A glutamate near the end of a helix was the most distinctive residue at this site on universal stress protein G from Rhodobacterales. In the starting model, loops from both chains of an antibody Fv converged on it, reaching its backbone as well as its side chain. All structures and outcomes described here came from computation, and none was measured at the bench.

The target sequence: MYNHILIPVDLGAQTDYAQAATVARALLAPKGRLTLLHVIEPIPIYAQSYIVPDFETSTRDAARTAMNDLAQSLGVQNTAIVIGSAGRSIVTWAQENDADCIVIASHTPGLSNIVMGSTATWIVKHSPTALHVLR

The starting antibody: VH: QVQLKESGPGLVAPSQSLSITCTVSGFDLSLEQVHWVRQPPGKGLEWLGMMGARGLLKYNSALKSRLSISKDNSKSQVFLKMNSLQTDDTAMYYCASQENIDTRTLDYWGQGTSVTVSS VL: DIVMTQSPSSLAMSVGQKVTMNCKSSQSLLYIFNDNNYLAWYQQKPGQSPKLLIYFASTRASGVPDRFIGSGSGTDFTLTISSVEAEDLADYFCQQVYKYPYTFGGGTKVEIK

The predicted pose of the binder on its target:
Amino acid sequence: MYNHILIPVDLGAQTDYAQAATVARALLAPKGRLTLLHVIEPIPIYAQSYIVPDFETSTRDAARTAMNDLAQSLGVQNTAIVIGSAGRSIVTWAQENDADCIVIASHTPGLSNIVMGSTATWIVKHSPTALHVLR
Amino acid sequence: QVQLKESGPGLVAPSQSLSITCTVSGFDLSLEQVHWVRQPPGKGLEWLGMMGARGLLKYNSALKSRLSISKDNSKSQVFLKMNSLQTDDTAMYYCASQENIDTRTLDYWGQGTSVTVSS
Amino acid sequence: DIVMTQSPSSLAMSVGQKVTMNCKSSQSLLYIFNDNNYLAWYQQKPGQSPKLLIYFASTRASGVPDRFIGSGSGTDFTLTISSVEAEDLADYFCQQVYKYPYTFGGGTKVEIK
Repeated sequence: MYNHILIPVDLGAQTDYAQAATVARALLAPKGRLTLLHVIEPIPIYAQSYIVPDFETSTRDAARTAMNDLAQSLGVQNTAIVIGSAGRSIVTWAQENDADCIVIASHTPGLSNIVMGSTATWIVKHSPTALHVLR
Repeated sequence: QVQLKESGPGLVAPSQSLSITCTVSGFDLSLEQVHWVRQPPGKGLEWLGMMGARGLLKYNSALKSRLSISKDNSKSQVFLKMNSLQTDDTAMYYCASQENIDTRTLDYWGQGTSVTVSS
Repeated sequence: DIVMTQSPSSLAMSVGQKVTMNCKSSQSLLYIFNDNNYLAWYQQKPGQSPKLLIYFASTRASGVPDRFIGSGSGTDFTLTISSVEAEDLADYFCQQVYKYPYTFGGGTKVEIK
């Protein structure tokens, strides 16, 4: 049983997180908490001249809205959004916030590809925190 | 009834090492963070570092080469070690715990232990 | 590191007067995704350990009297004691908890005339 389970989510993807939430609740201690985490990767300097005005504000607002909608649909009250590289940010956030388990939904609906995404692969290699990878 | 109590040497010679023990009760040290803060006489608070529930360590940037934090969960103790003491390391040393990870605040403080660095 | 600057360094007030002190950070403490400012205020009475007064810049900790009012956002924060009492003689510190290391301001000493 875990006291704080982190579910990394990609708010721009079509991934269904309902199973991840169900599995996390089954693993959760009676007074444990669940948190959804989304990582926004910054725009590389070489690409910044091609973006429209207010792109960062619009991206922030879209991420906040999408996270609130997802959290409501999953019944998860704790959410976080950070800016940085996805895998490193997830592991760093888990450590700084005392998460003892990360539940990863690594499967994209409609793909027969079983290869883990780069974020999930990085977390598997570097996380000191317990991992559950759903396929 | 969270409680923290610091225990230290009182007086230490310059160039020597400081070791302080924080004994905690009322919470599980494997589930909660402990932070260290010092206060030179008549001066402000200086954050020194933290021990995360699962072993994450963070240190004051200016002092990190001289600081080491460790713990023993079975004894409910957190340890602060500081090397190469100078007279300006004279301070009251506190350990403090965070009740709520969302607010990240130091909700409970020990009474502090006074450390004087003098020849 | 985020630098925290408090002003004034000290002040003296009569009972019943309004006390205002400021805290400035070298970068924004506003977490734009939940609109919380990661700033705390602590009170330290003579001979005592610090005590949490305010978190998220404006929310009073449990048991803190209504006369303690935190305000501000981003880089500029204010602690106000709306009608100071004799027991409010203390040093007051702000702390940013936005990112490690969690730095403190230099403090404001409040004396009662």

Antibody residues carry H: for the heavy chain or L: for the light, while target residues, such as that glutamate, E96, have no prefix. Numbering is sequential along each chain. Each design was built on the best one so far, called the baseline.

The first design made the change H:R54E in CDR-H2, where the arginine rested against D100 in a target loop. The variant showed far poorer predicted binding, and the model could no longer place it reliably on the target. With D98 also nearby, this loop was acidic, so swapping a positive side chain for a negative one probably introduced repulsion.

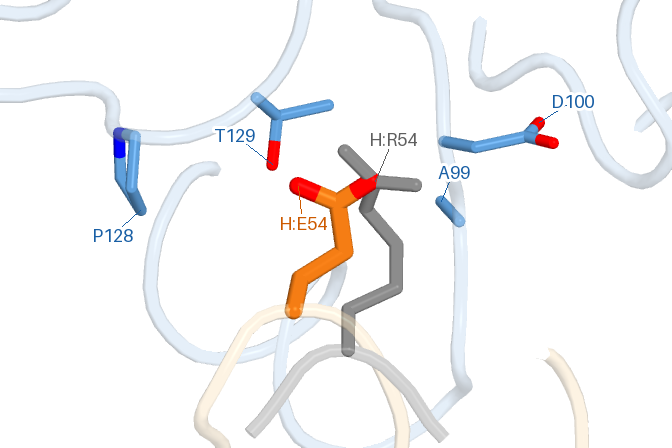
H:R54E near target A99 and D100, with the old side chain in gray, the new one in orange and target residues in blue. Only one of the repeated predictions is pictured each time, with dashes for its possible hydrogen bonds; the text counts only contacts that most of the models share.

Next came H:R54M/H:L56P, replacing the same arginine along with a leucine that lay against Q95 and E96 on the helix. In the model, this variant performed far worse than the baseline, and its position was uncertain. Methionine gave up the positive charge, and proline may have distorted the loop, but either change could have been responsible.

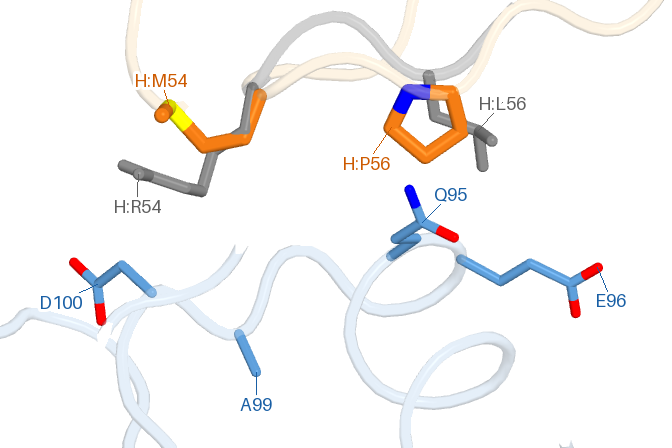
H:R54M/H:L56P beside target Q95, E96, A99 and D100.

The design H:I101V/L:I32L/L:F33S involved both chains. In CDR-H3, H:I101 touched R33. In CDR-L1, L:I32 leaned on R60 and hydrogen-bonded to R64 through its backbone, while L:F33 nestled among I40, R60, I81 and I83. Given these changes, the variant was expected to fall far short of the baseline in binding. No dependable arrangement emerged. Trading an aromatic ring for a small polar serine on a hydrophobic patch was a plausible cause, though the changes could not be separated here.

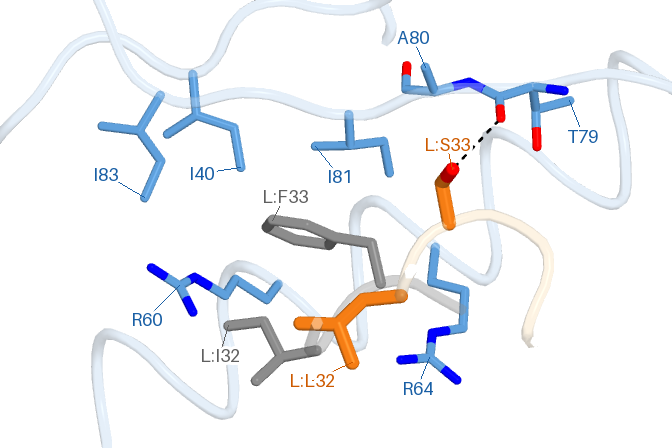
L:I32L/L:F33S with target residues including I40, R60, R64, I81 and I83.

The change L:F33Y added just a hydroxyl to the ring that sat against those isoleucines and R60. The computed result was much weaker binding, with no trustworthy set of contacts. A buried hydroxyl needs room and a hydrogen-bond partner, and this greasy patch may have offered neither.

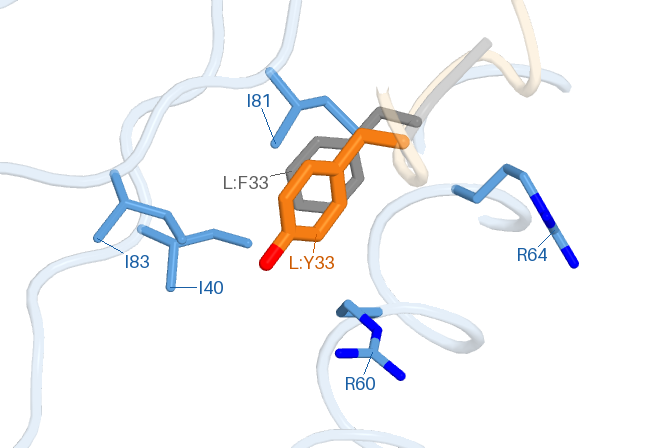
L:F33Y among target I40, R60, R64, I81 and I83.

Then L:I32L was tried alone, at the residue contacting R60 and R64. This variant showed far poorer predicted binding and could not be positioned with confidence. Leucine is the same size as isoleucine but branches farther from the backbone, so exact shape seemed to matter. It also meant that the serine need not have been the only problem in the earlier triple change.

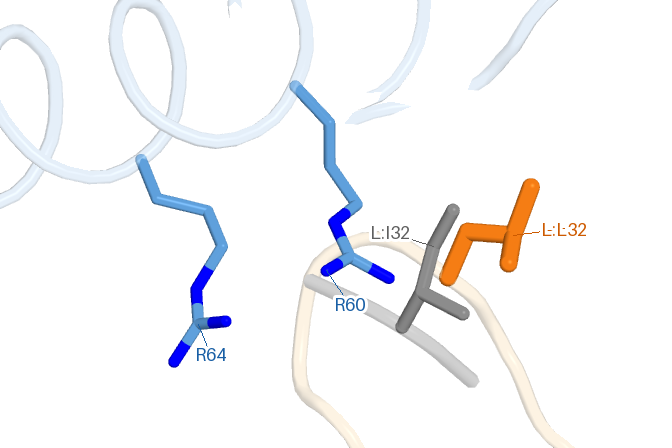
L:I32L next to target R60 and R64.

The pair H:G52K/L:Y98F replaced a CDR-H2 glycine that only grazed D98 and a CDR-L3 tyrosine with no lasting target contact. Against the target, the variant was predicted to perform better than the baseline, and both changes were carried forward.

The new H:K52 lay against E96 and hydrogen-bonded to its backbone, while L:F98 still made no consistent contact. Nearby, H:R54 gained packing and a backbone hydrogen bond with D98. In exchange, H:Q33 lost its hydrogen bond to the E96 backbone and its packing against D98, and H:L56 let go of Q95. A lysine plausibly suited this acidic surface, but the gain could not be assigned to either change alone.

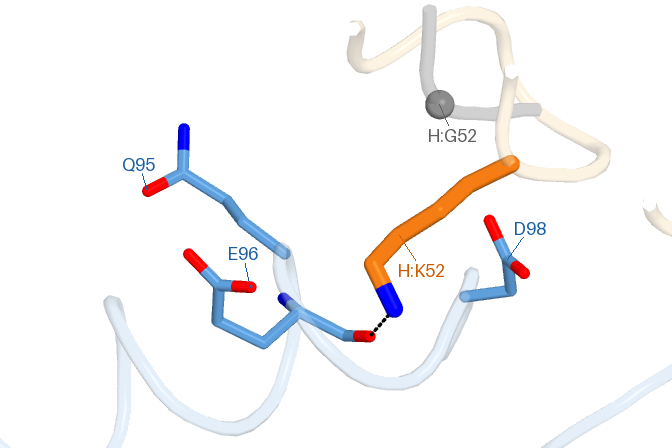
H:G52K with target Q95, E96 and D98.

On that baseline, H:L56A/H:K58R altered the leucine touching E96 and the lysine that formed a salt bridge with it. The variant was expected to fall well short of the baseline in binding, and the model gave no reliable complex. Shrinking one neighbor of E96 while enlarging another may have upset the fit in a loop that now also held H:K52.

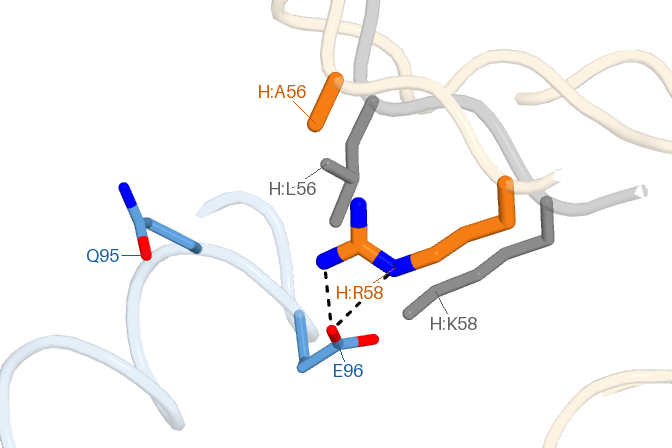
H:L56A/H:K58R beside target Q95 and E96.

In H:A53Y/L:F33Y, tyrosines replaced an alanine that sat against D98, hydrogen-bonding to it through the backbone, and the phenylalanine resting on I40, R60 and I81. Computed binding was far weaker, with no clear placement. L:F33Y had already been damaging alone and may have sufficed here, so the effect of the bulkier residue at H:53 remained unknown.

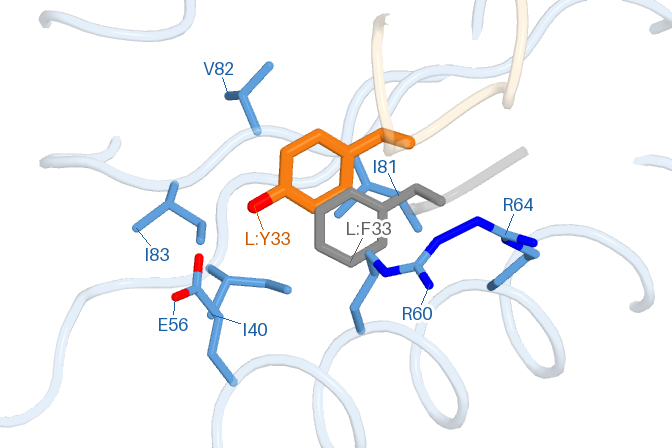
L:F33Y with target residues including I40, R60, I81 and I83.

The single change H:L56A trimmed the leucine that contacted E96. The variant showed much poorer predicted binding, again without a dependable structure. In this version of the loop, with lysines at H:52 and H:58, the leucine's nonpolar bulk appeared necessary to seat the antibody against the helix.

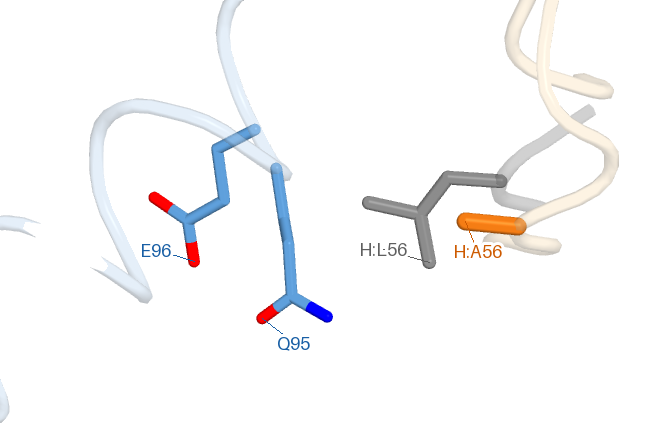
H:L56A near target Q95 and E96.

Its former partner, H:K58R, changed only the lysine salt-bridged to E96. In the model, this variant performed about on par with the baseline and was not kept. Arginine preserved the salt bridge, suggesting that either positive side chain could serve. H:K52 also gained a salt bridge to E96, and L:Y100 a hydrogen bond to it, but these extra contacts brought no clear benefit.

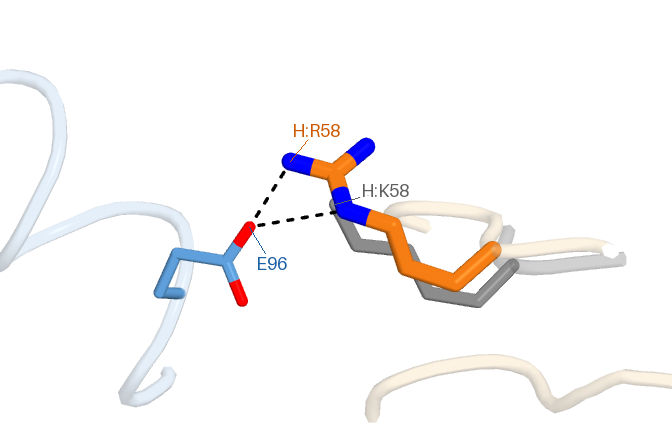
H:K58R and target E96.

In CDR-H1, H:S30A removed the hydroxyl from a serine with no regular contact with the target. The variant was expected to roughly equal the baseline in binding, and the serine stayed. Alanine did not engage the target either, which probably explained the indifference.

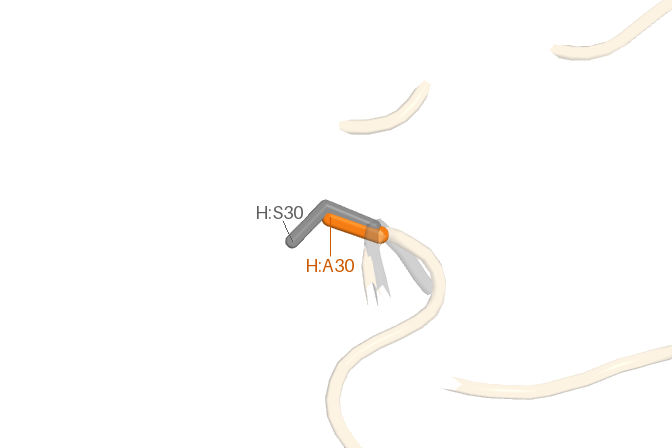
H:S30A, with no target residue close enough to be drawn.

Back in CDR-L1, L:D35S replaced the aspartate that formed a salt bridge with R64. The computation gave weaker binding, so the baseline stood. Serine made no persistent contact, likely because it was too short and lacked the negative charge that had attracted the arginine.

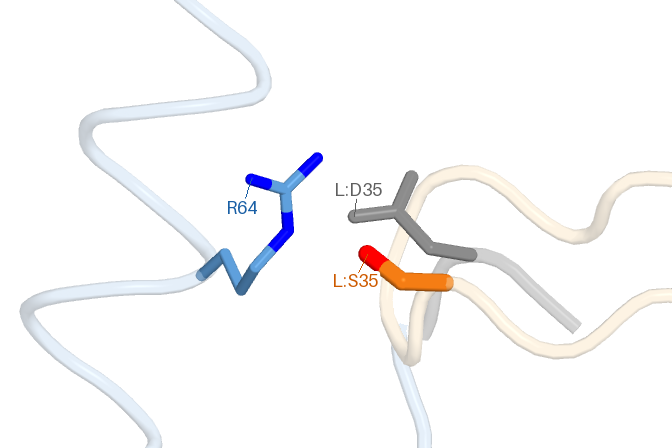
L:D35S and target R64.

The design H:K52G/H:L56A/H:K58R restored the original glycine and revisited the neighboring pair. All the outgoing residues touched E96: H:K52 through packing and a hydrogen bond to its backbone, H:L56 through packing, and H:K58 through a salt bridge. The variant showed better predicted binding and became the baseline.

Now H:A56 rested on Q95, and H:R58 lay along E96 while keeping the salt bridge. H:G52 only brushed D98, but H:Q33 recovered its hydrogen bond to the E96 backbone and its packing against D98, and L:Y100 settled against E96. H:R54 lost its backbone hydrogen bond to D98.

Only H:52 distinguished this design from the earlier H:L56A/H:K58R, which had fared so poorly. The pair's value therefore depended on that position, perhaps because glycine left room for the loop and H:Q33 to fit around the helix.

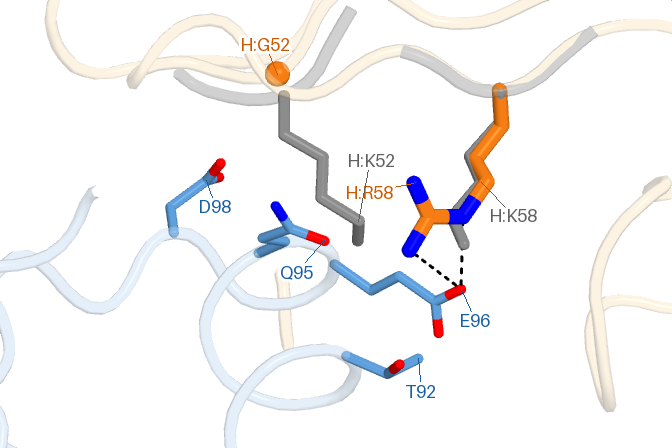
H:K52G/H:K58R with target T92, Q95, E96 and D98, the old binder laid onto the new pose.

The change L:Y31N replaced a CDR-L1 tyrosine that lay against I81, on a target strand, and hydrogen-bonded to its backbone. Against the target, the variant was predicted to perform better than the baseline, and it was kept. Asparagine made no stable contact of its own, so the contacts did not explain the improvement.

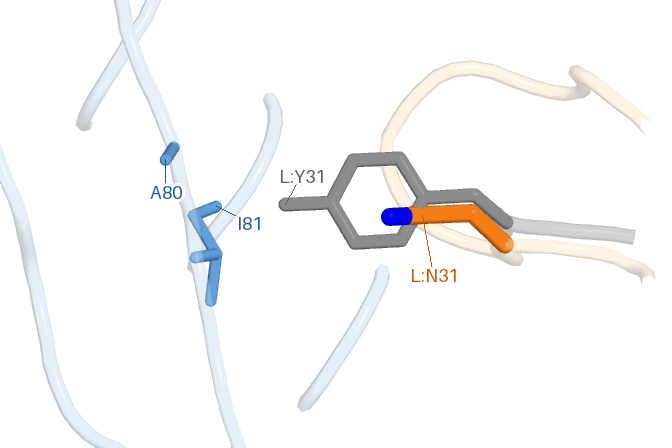
L:Y31N near target A80 and I81.

That design was the best overall, differing from the start by H:L56A/H:K58R/L:Y31N/L:Y98F. Its predicted binding was far better than the starting antibody's, and its interface was modelled with confidence.

The final sequence: VH: QVQLKESGPGLVAPSQSLSITCTVSGFDLSLEQVHWVRQPPGKGLEWLGMMGARGALRYNSALKSRLSISKDNSKSQVFLKMNSLQTDDTAMYYCASQENIDTRTLDYWGQGTSVTVSS VL: DIVMTQSPSSLAMSVGQKVTMNCKSSQSLLNIFNDNNYLAWYQQKPGQSPKLLIYFASTRASGVPDRFIGSGSGTDFTLTISSVEAEDLADYFCQQVFKYPYTFGGGTKVEIK

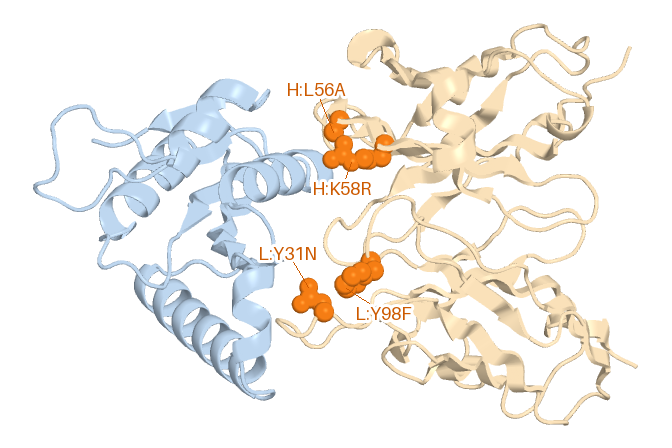
The whole final complex, with the target in pale blue, the antibody in pale orange and side chains that differ from the start as orange spheres.

Taken together, the predictions favored a binder that matched two different surfaces. On the acidic stretch from E96 to D100, they favored a positive side chain at H:58 to pair with E96, arginine at H:54, hydrogen bonds from H:Q33 and the H:A53 backbone, and the L:Y100 ring against E96. Alanine at H:56 worked alongside glycine at H:52 and arginine at H:58, making these positions best chosen as a set.

On the basic and hydrophobic surface, the predictions favored phenylalanine at L:33 among the target's isoleucines, isoleucine at L:32 against R60, and aspartate at L:35 opposite R64. H:I101 and H:D102 held R33 through packing and a salt bridge, though neither was tested alone, while the tyrosine at L:31 was dispensable. The choices to avoid, as modelled, were a negative charge at H:54, alanine at H:56 combined with lysine at H:52, an added hydroxyl at L:33, leucine at L:32 and loss of the charge at L:35.